# Fitting a helical minibinder to a DUF5680 protein

How can a small helical protein grip a surface where oily side chains lie among charges of both signs? It has to cover the nonpolar groups while leaving each charge access to water or a partner. That is the problem posed by this site on a bacterial DUF5680 domain-containing protein.

Target sequence: MDKKLIEFLIKAKRKTYAGKGSETASSREKSHDLVYRENNFMYYDTYLGVEKFAGEEALWIADNPYWSMNYIGRVTGENFNVDFLKEALLNVPFGKPFRGSEKYEDGSYEYKCSINGNFDWFQGKEIISFCGKEVYECYFHGGLIK

Starting binder, 81 residues: VSRMSRRSRGILARLMARIRRFFARVMRRLPGRPRRERRLIRSDYRQYQAAESAEEAAFFARLAGLEVTDEEEEAVEEARQ

Here is the predicted structure of the unmutated complex.
Amino acid sequence: MDKKLIEFLIKAKRKTYAGKGSETASSREKSHDLVYRENNFMYYDTYLGVEKFAGEEALWIADNPYWSMNYIGRVTGENFNVDFLKEALLNVPFGKPFRGSEKYEDGSYEYKCSINGNFDWFQGKEIISFCGKEVYECYFHGGLIK
Amino acid sequence: VSRMSRRSRGILARLMARIRRFFARVMRRLPGRPRRERRLIRSDYRQYQAAESAEEAAFFARLAGLEVTDEEEEAVEEARQ
Repeated sequence: MDKKLIEFLIKAKRKTYAGKGSETASSREKSHDLVYRENNFMYYDTYLGVEKFAGEEALWIADNPYWSMNYIGRVTGENFNVDFLKEALLNVPFGKPFRGSEKYEDGSYEYKCSINGNFDWFQGKEIISFCGKEVYECYFHGGLIK
Repeated sequence: VSRMSRRSRGILARLMARIRRFFARVMRRLPGRPRRERRLIRSDYRQYQAAESAEEAAFFARLAGLEVTDEEEEAVEEARQ
């Protein structure tokens, strides 16, 4: 596993959705697209929808697809706060650089993330609760592309 | 058992001290920064505090704006092995 690639991925996430980065042109009808490039690495995040959404983050090395993570999620209750989600995703851990950390709290909001597997092949789920009641869920999976 | 050179251990120790001082300075100046920058810096500091290796600590310091020399990077890499 390339240390430089993991560092790039974390930087890319900071520059895009979690860091409230600007969108680029849509790649599909009404998609939301975010891109970050550095040297021969490229990160691309594209998704459809808002309250119920599906998307993909992917990495290229020297124009070759190398890794991806697909995700699908939805708001499941009242008081969902997108800014809290973005804060949780900003805390992406170095060792499992997929979504947010295992746990993150701020006031009445709690973020939890569980992951099975590693960078090469993984699956997971994140949940946000408000005052102990679930208001958001997202399932994700991914790994190396060859 | 892996052994670092005396030179590399010295470089690494000075780097870790420099990172600690850098974050002390940055966090002291945090209230005067825009909200987006405060979010990023707080996240970097939190992850630095939780870091379990010199590699992780140096990475989050670099994200927060600290310049790390090639010589320092070499010492960090030697410690990782």

Nothing here is measured in a laboratory: the structures are predicted, and each effect is judged by a computed score for the interface. Each mutant is made from the working design, the best so far, and compared with it.

## 1. Leucine 63 to tyrosine

What does a larger, aromatic side chain do at this position in binder helix 3?

Result: The mutant ranks far worse. Leu63 rests against the target's Lys11 and Arg14, whereas the tyrosine version cannot be placed reliably. The ring may be too bulky to lie along those side chains.

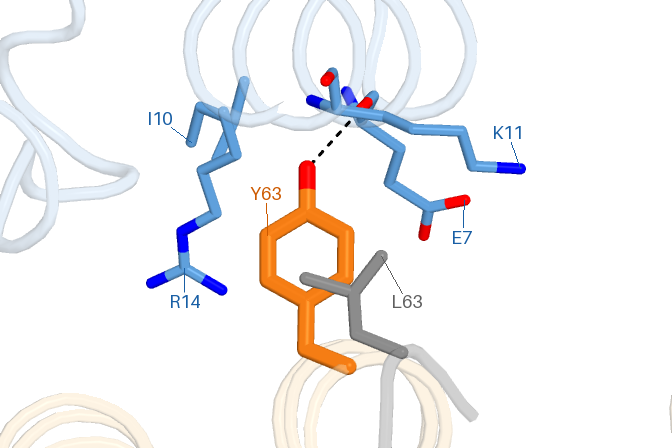
Leucine 63 (gray) to tyrosine (orange), with target Glu7, Ile10, Lys11 and Arg14 in blue. Only one of the repeated predictions is pictured each time, with dashes for its possible hydrogen bonds; some don't hold up in repeat predictions, and the text doesn't count them.

## 2. Glutamate 55 to alanine

What follows from trimming this helix 3 acid to a methyl group?

Result: The ranking is essentially unchanged. Glu55 forms a salt bridge with target Lys3 but sits near the like charge of target Glu7. Alanine has no lasting contact, so the lost attraction and relieved repulsion may cancel.

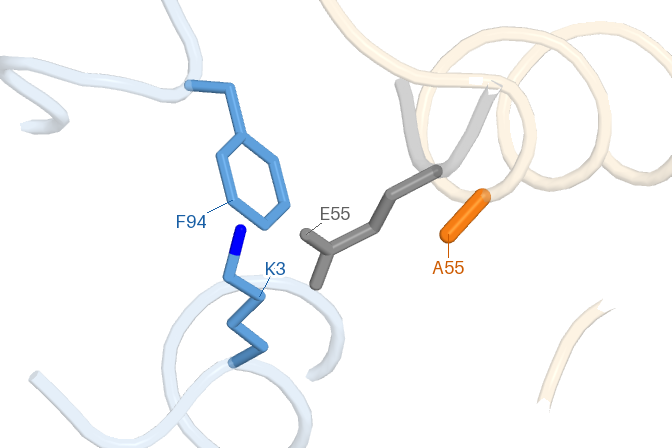
Glutamate 55 to alanine, with target Lys3 and Phe94.

## 3. Arginine 39 to lysine

Does it matter which base occupies this helix 2 position?

Result: The predicted effect is neutral. Lysine keeps the salt bridge to target Glu87, which may be the essential part. It gives up a hydrogen bond to the target's Ala18 backbone and contact with Leu90, but also escapes the like charge of Lys20.

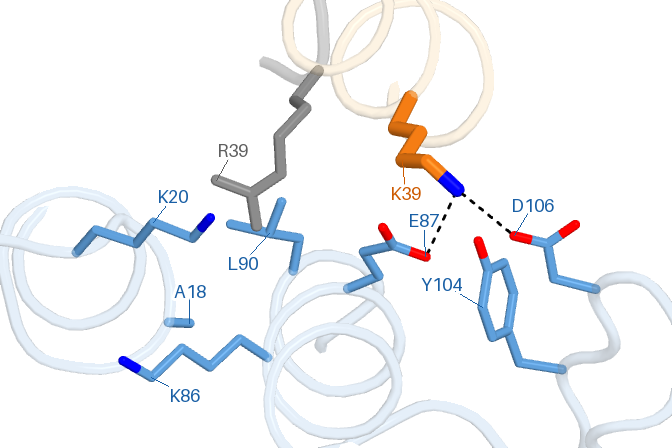
Arginine 39 to lysine, with target residues including Ala18, Lys20, Glu87 and Leu90.

## 4. Phenylalanine 59 to leucine

How does a smaller hydrophobic residue fare here in helix 3?

Result: It is predicted to bind worse. Phe59 spans the target's Glu7, Ile10 and Phe94, and with leucine no dependable complex emerges. Leucine probably covers too little of that patch.

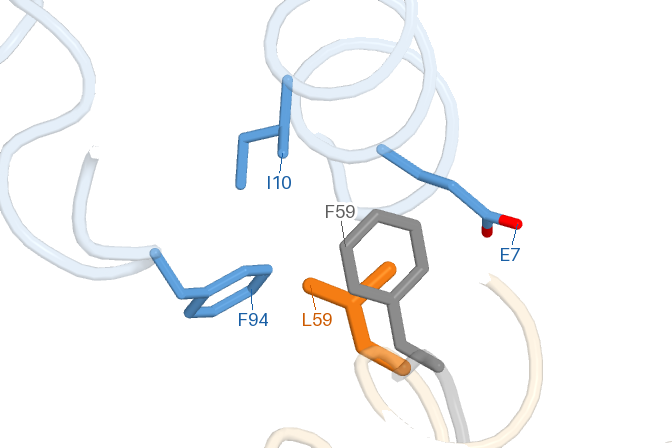
Phenylalanine 59 to leucine, with target Glu7, Ile10 and Phe94.

## 5. Leucine 63 to isoleucine

What if position 63 keeps its size but changes its branching?

Result: The mutant is inferior by the score. Its placement is uncertain, but branching nearer the backbone may spoil the fit leucine has against target Lys11 and Arg14.

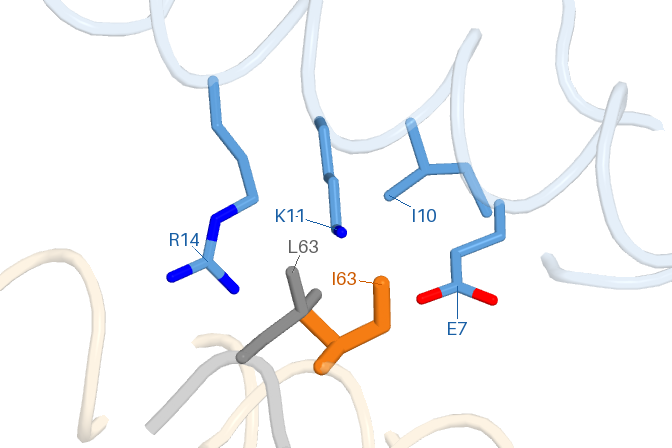
Leucine 63 to isoleucine, with target Glu7, Ile10, Lys11 and Arg14.

## 6. Alanine 58 to valine

What does a little more bulk do at this helix 3 position?

Result: The predicted effect is negative. Ala58 has no persistent target contact and the mutant has no reliable placement, so contacts do not explain this. Valine's weaker preference for helices is one possibility.

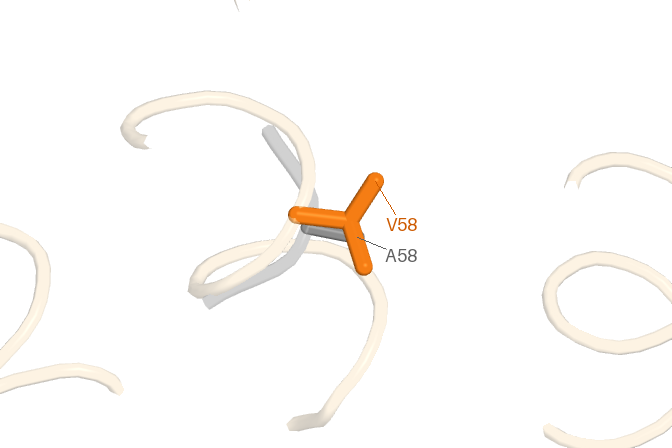
Alanine 58 to valine, with no target residue near enough to draw.

## 7. Phenylalanine 59 to tyrosine

How does the design respond to a hydroxyl on this ring?

Result: It ranks far worse, and the binding arrangement becomes uncertain. Phenylalanine's place against target Ile10 and Phe94 may offer a hydroxyl neither room nor a partner.

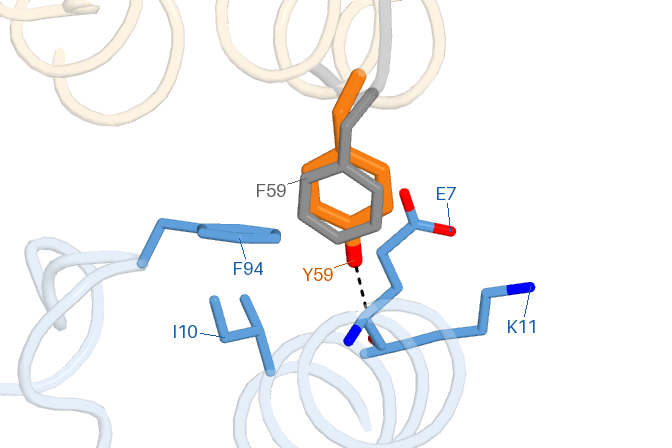
Phenylalanine 59 to tyrosine, with target Glu7, Ile10, Lys11 and Phe94.

## 8. Glutamate 55 to tyrosine

What happens when a neutral aromatic residue replaces this acid?

Result: The mutant ranks better and becomes the working design. Tyr55 loses the salt bridge to target Lys3 but lies against Lys3, Glu7 and Phe94, and hydrogen-bonds to Glu7. Since alanine made no difference, the gain probably comes from these new contacts more than from removing the charge.

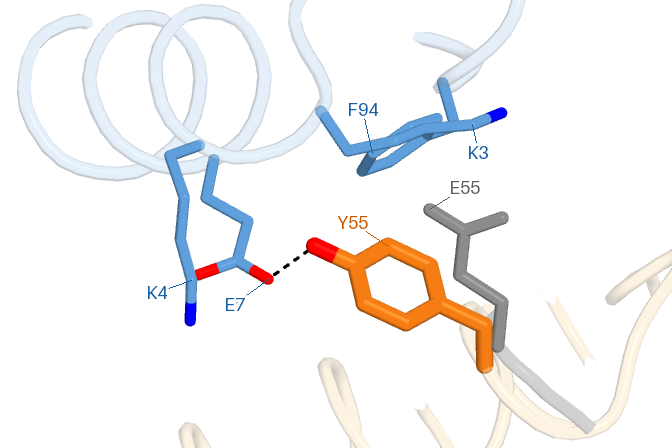
Glutamate 55 to tyrosine, with target Lys3, Lys4, Glu7 and Phe94.

## 9. Tyrosine 55 to leucine

How does a purely aliphatic side chain compare?

Result: This substitution is expected to hurt. Leucine still touches target Lys3 and Phe94 but loses both the packing and the hydrogen bond with Glu7, suggesting that reaching Glu7 is part of tyrosine's value.

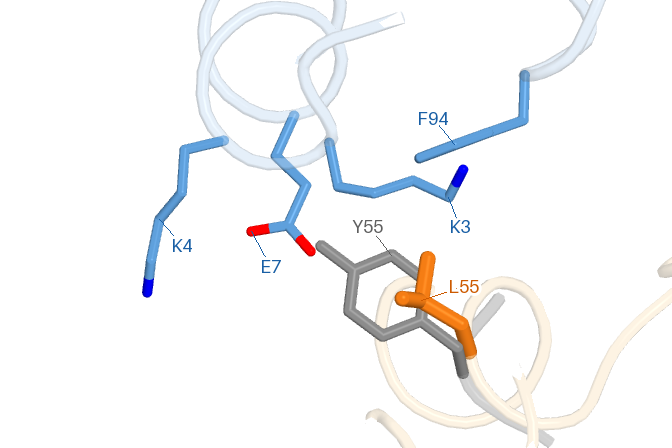
Tyrosine 55 to leucine, with target Lys3, Lys4, Glu7 and Phe94.

## 10. Arginine 46 to glutamate

What does reversing this charge in helix 2 do?

Result: The predicted effect is strongly negative. Arg46 leans on target Asn91 and Tyr104, while the mutant finds no trustworthy position. The shorter glutamate may miss those residues and be repelled by the target's nearby Glu87.

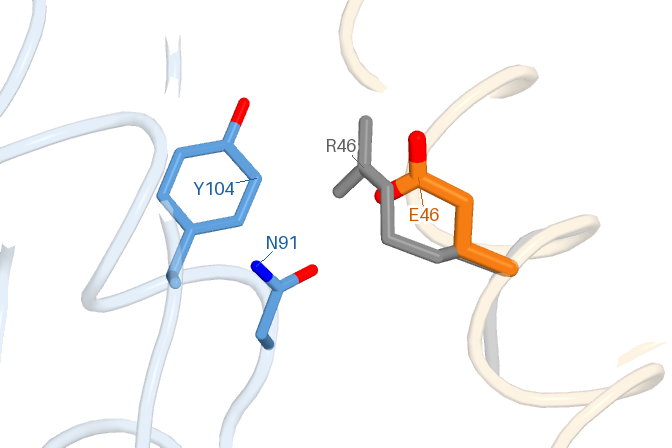
Arginine 46 to glutamate, overlaid on the earlier design's pose, with target Asn91 and Tyr104.

## 11. Arginine 80 to aspartate

What does reversing this charge in helix 4 do?

Result: The mutant ranks far better, and Asp80 is carried forward. Arg80 lies against target Lys3, another positive residue, and aspartate adds a salt bridge to that contact. Binder Glu77 also pairs with target Lys4, so complementary charge is the likely explanation.

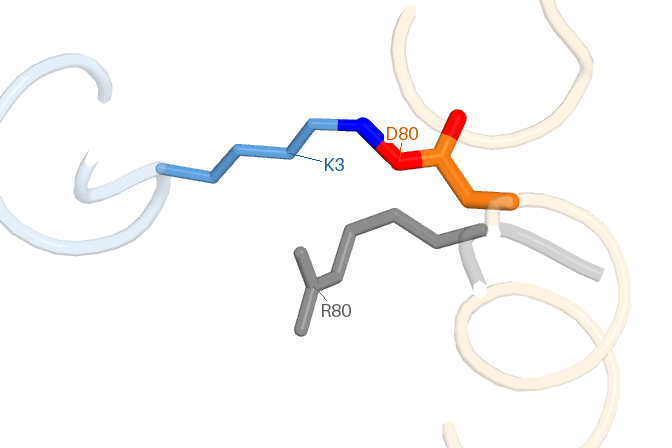
Arginine 80 to aspartate, with target Lys3.

## 12. Tyrosine 55 to glutamate

With Asp80 present, how does the original residue at position 55 fare?

Result: It is far inferior by the score. The salt bridge to target Lys3 returns, but contact with Phe94 disappears and the hydrogen bond to Glu7 gives way to like charges side by side. With Asp80 already pairing with that lysine, another acid may add little.

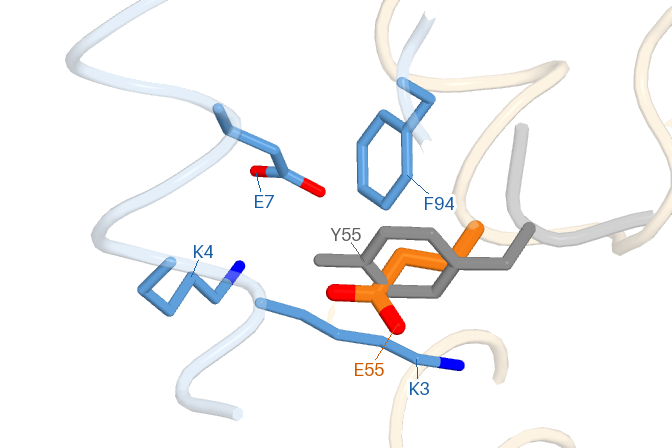
Tyrosine 55 to glutamate, with target Lys3, Lys4, Glu7 and Phe94.

## 13. Leucine 40 to valine

What comes of shortening this hydrophobic residue in helix 2?

Result: The mutant is predicted to bind far worse. Leu40 reaches target Arg14 and Leu90, whereas valine leaves the complex poorly defined. It may be too short to touch both, and it suits a helix less well.

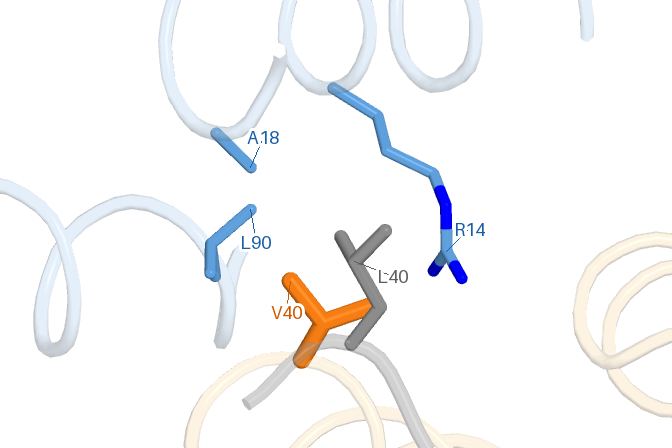
Leucine 40 to valine, with target Arg14, Ala18 and Leu90.

## 14. Serine 43 to alanine

What is the effect of removing this hydroxyl from helix 2?

Result: The predicted effect is positive, and Ala43 joins the working design. Hydrogen bonds to target Asn91 and the Leu90 backbone vanish, but packing against Leu90 remains, and binder Phe60 gains contact with target Phe94. Alanine's helix preference and easier burial may outweigh the lost bonds.

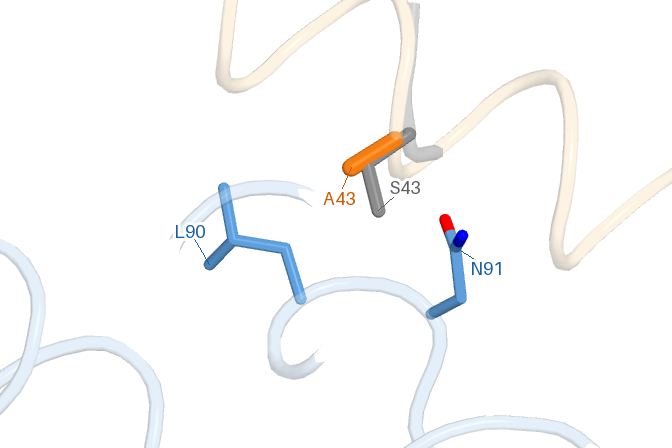
Serine 43 to alanine, with target Leu90 and Asn91.

## 15. Phenylalanine 59 to glutamate

What if an acid takes the place of this ring?

Result: The design ranks far worse. Phe59 now covers target Glu7, Ile10, Lys11 and Phe94, and the mutant cannot be positioned with confidence. Glutamate would presumably bury a charge against nonpolar groups, beside another acid.

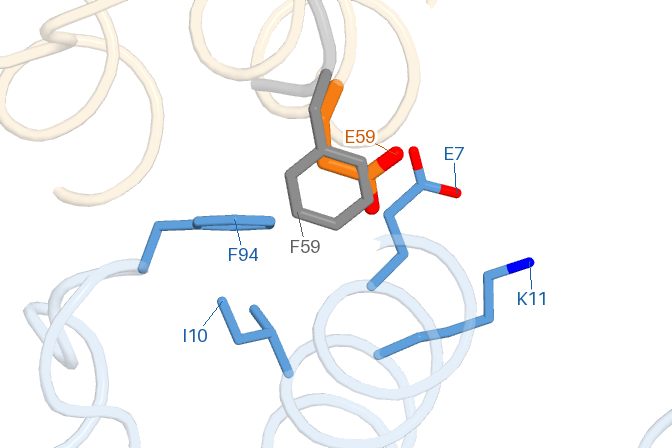
Phenylalanine 59 to glutamate, with target Glu7, Ile10, Lys11 and Phe94.

## 16. Aspartate 44 to serine

How does a small, neutral polar residue compare with this helix 2 acid?

Result: Serine is superior by the score and is kept. The salt bridge to target Arg14 becomes a hydrogen bond, and that arginine gains a hydrogen bond to the binder's Leu40 backbone and contact with binder Leu63. Serine may let it settle more snugly against the binder.

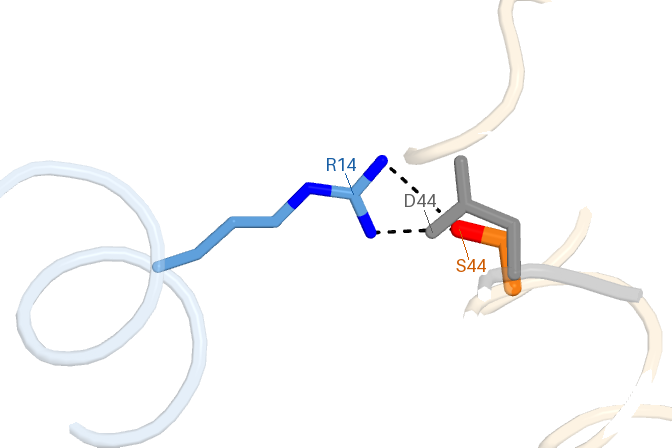
Aspartate 44 to serine, with target Arg14.

## What this target wants from a binder

The best design combines serine 43 to alanine, aspartate 44 to serine, glutamate 55 to tyrosine and arginine 80 to aspartate. It ranks far better than the start, and its interface is predicted with confidence.

Final sequence: VSRMSRRSRGILARLMARIRRFFARVMRRLPGRPRRERRLIRASYRQYQAAESAYEAAFFARLAGLEVTDEEEEAVEEADQ

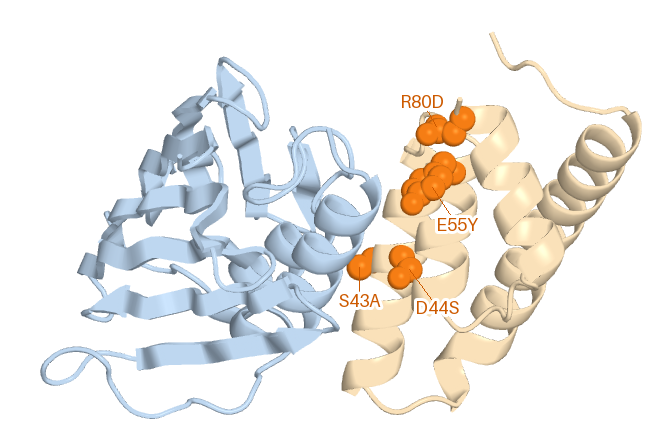
The final complex, with the target pale blue, the binder pale orange and the substituted side chains as orange spheres.

The predictions favor a closely fitted nonpolar core: binder Phe59 against target Ile10 and Phe94, Leu40 against Arg14 and Leu90, and Leu63 along Lys11 and Arg14. Beside it, they prefer tyrosine at 55, which both packs and hydrogen-bonds to target Glu7. Small neutral residues do well at 43 and 44, even at the cost of hydrogen bonds or a salt bridge.

Around this core, they favor complementary charges: acids at binder positions 77 and 80 facing target Lys4 and Lys3, and bases at 39 and 46 near target Glu87, with either arginine or lysine serving at 39. They disfavor a smaller or more polar residue at 59, valine at 40 or 58, isoleucine or tyrosine at 63, and glutamate at 46 or 55.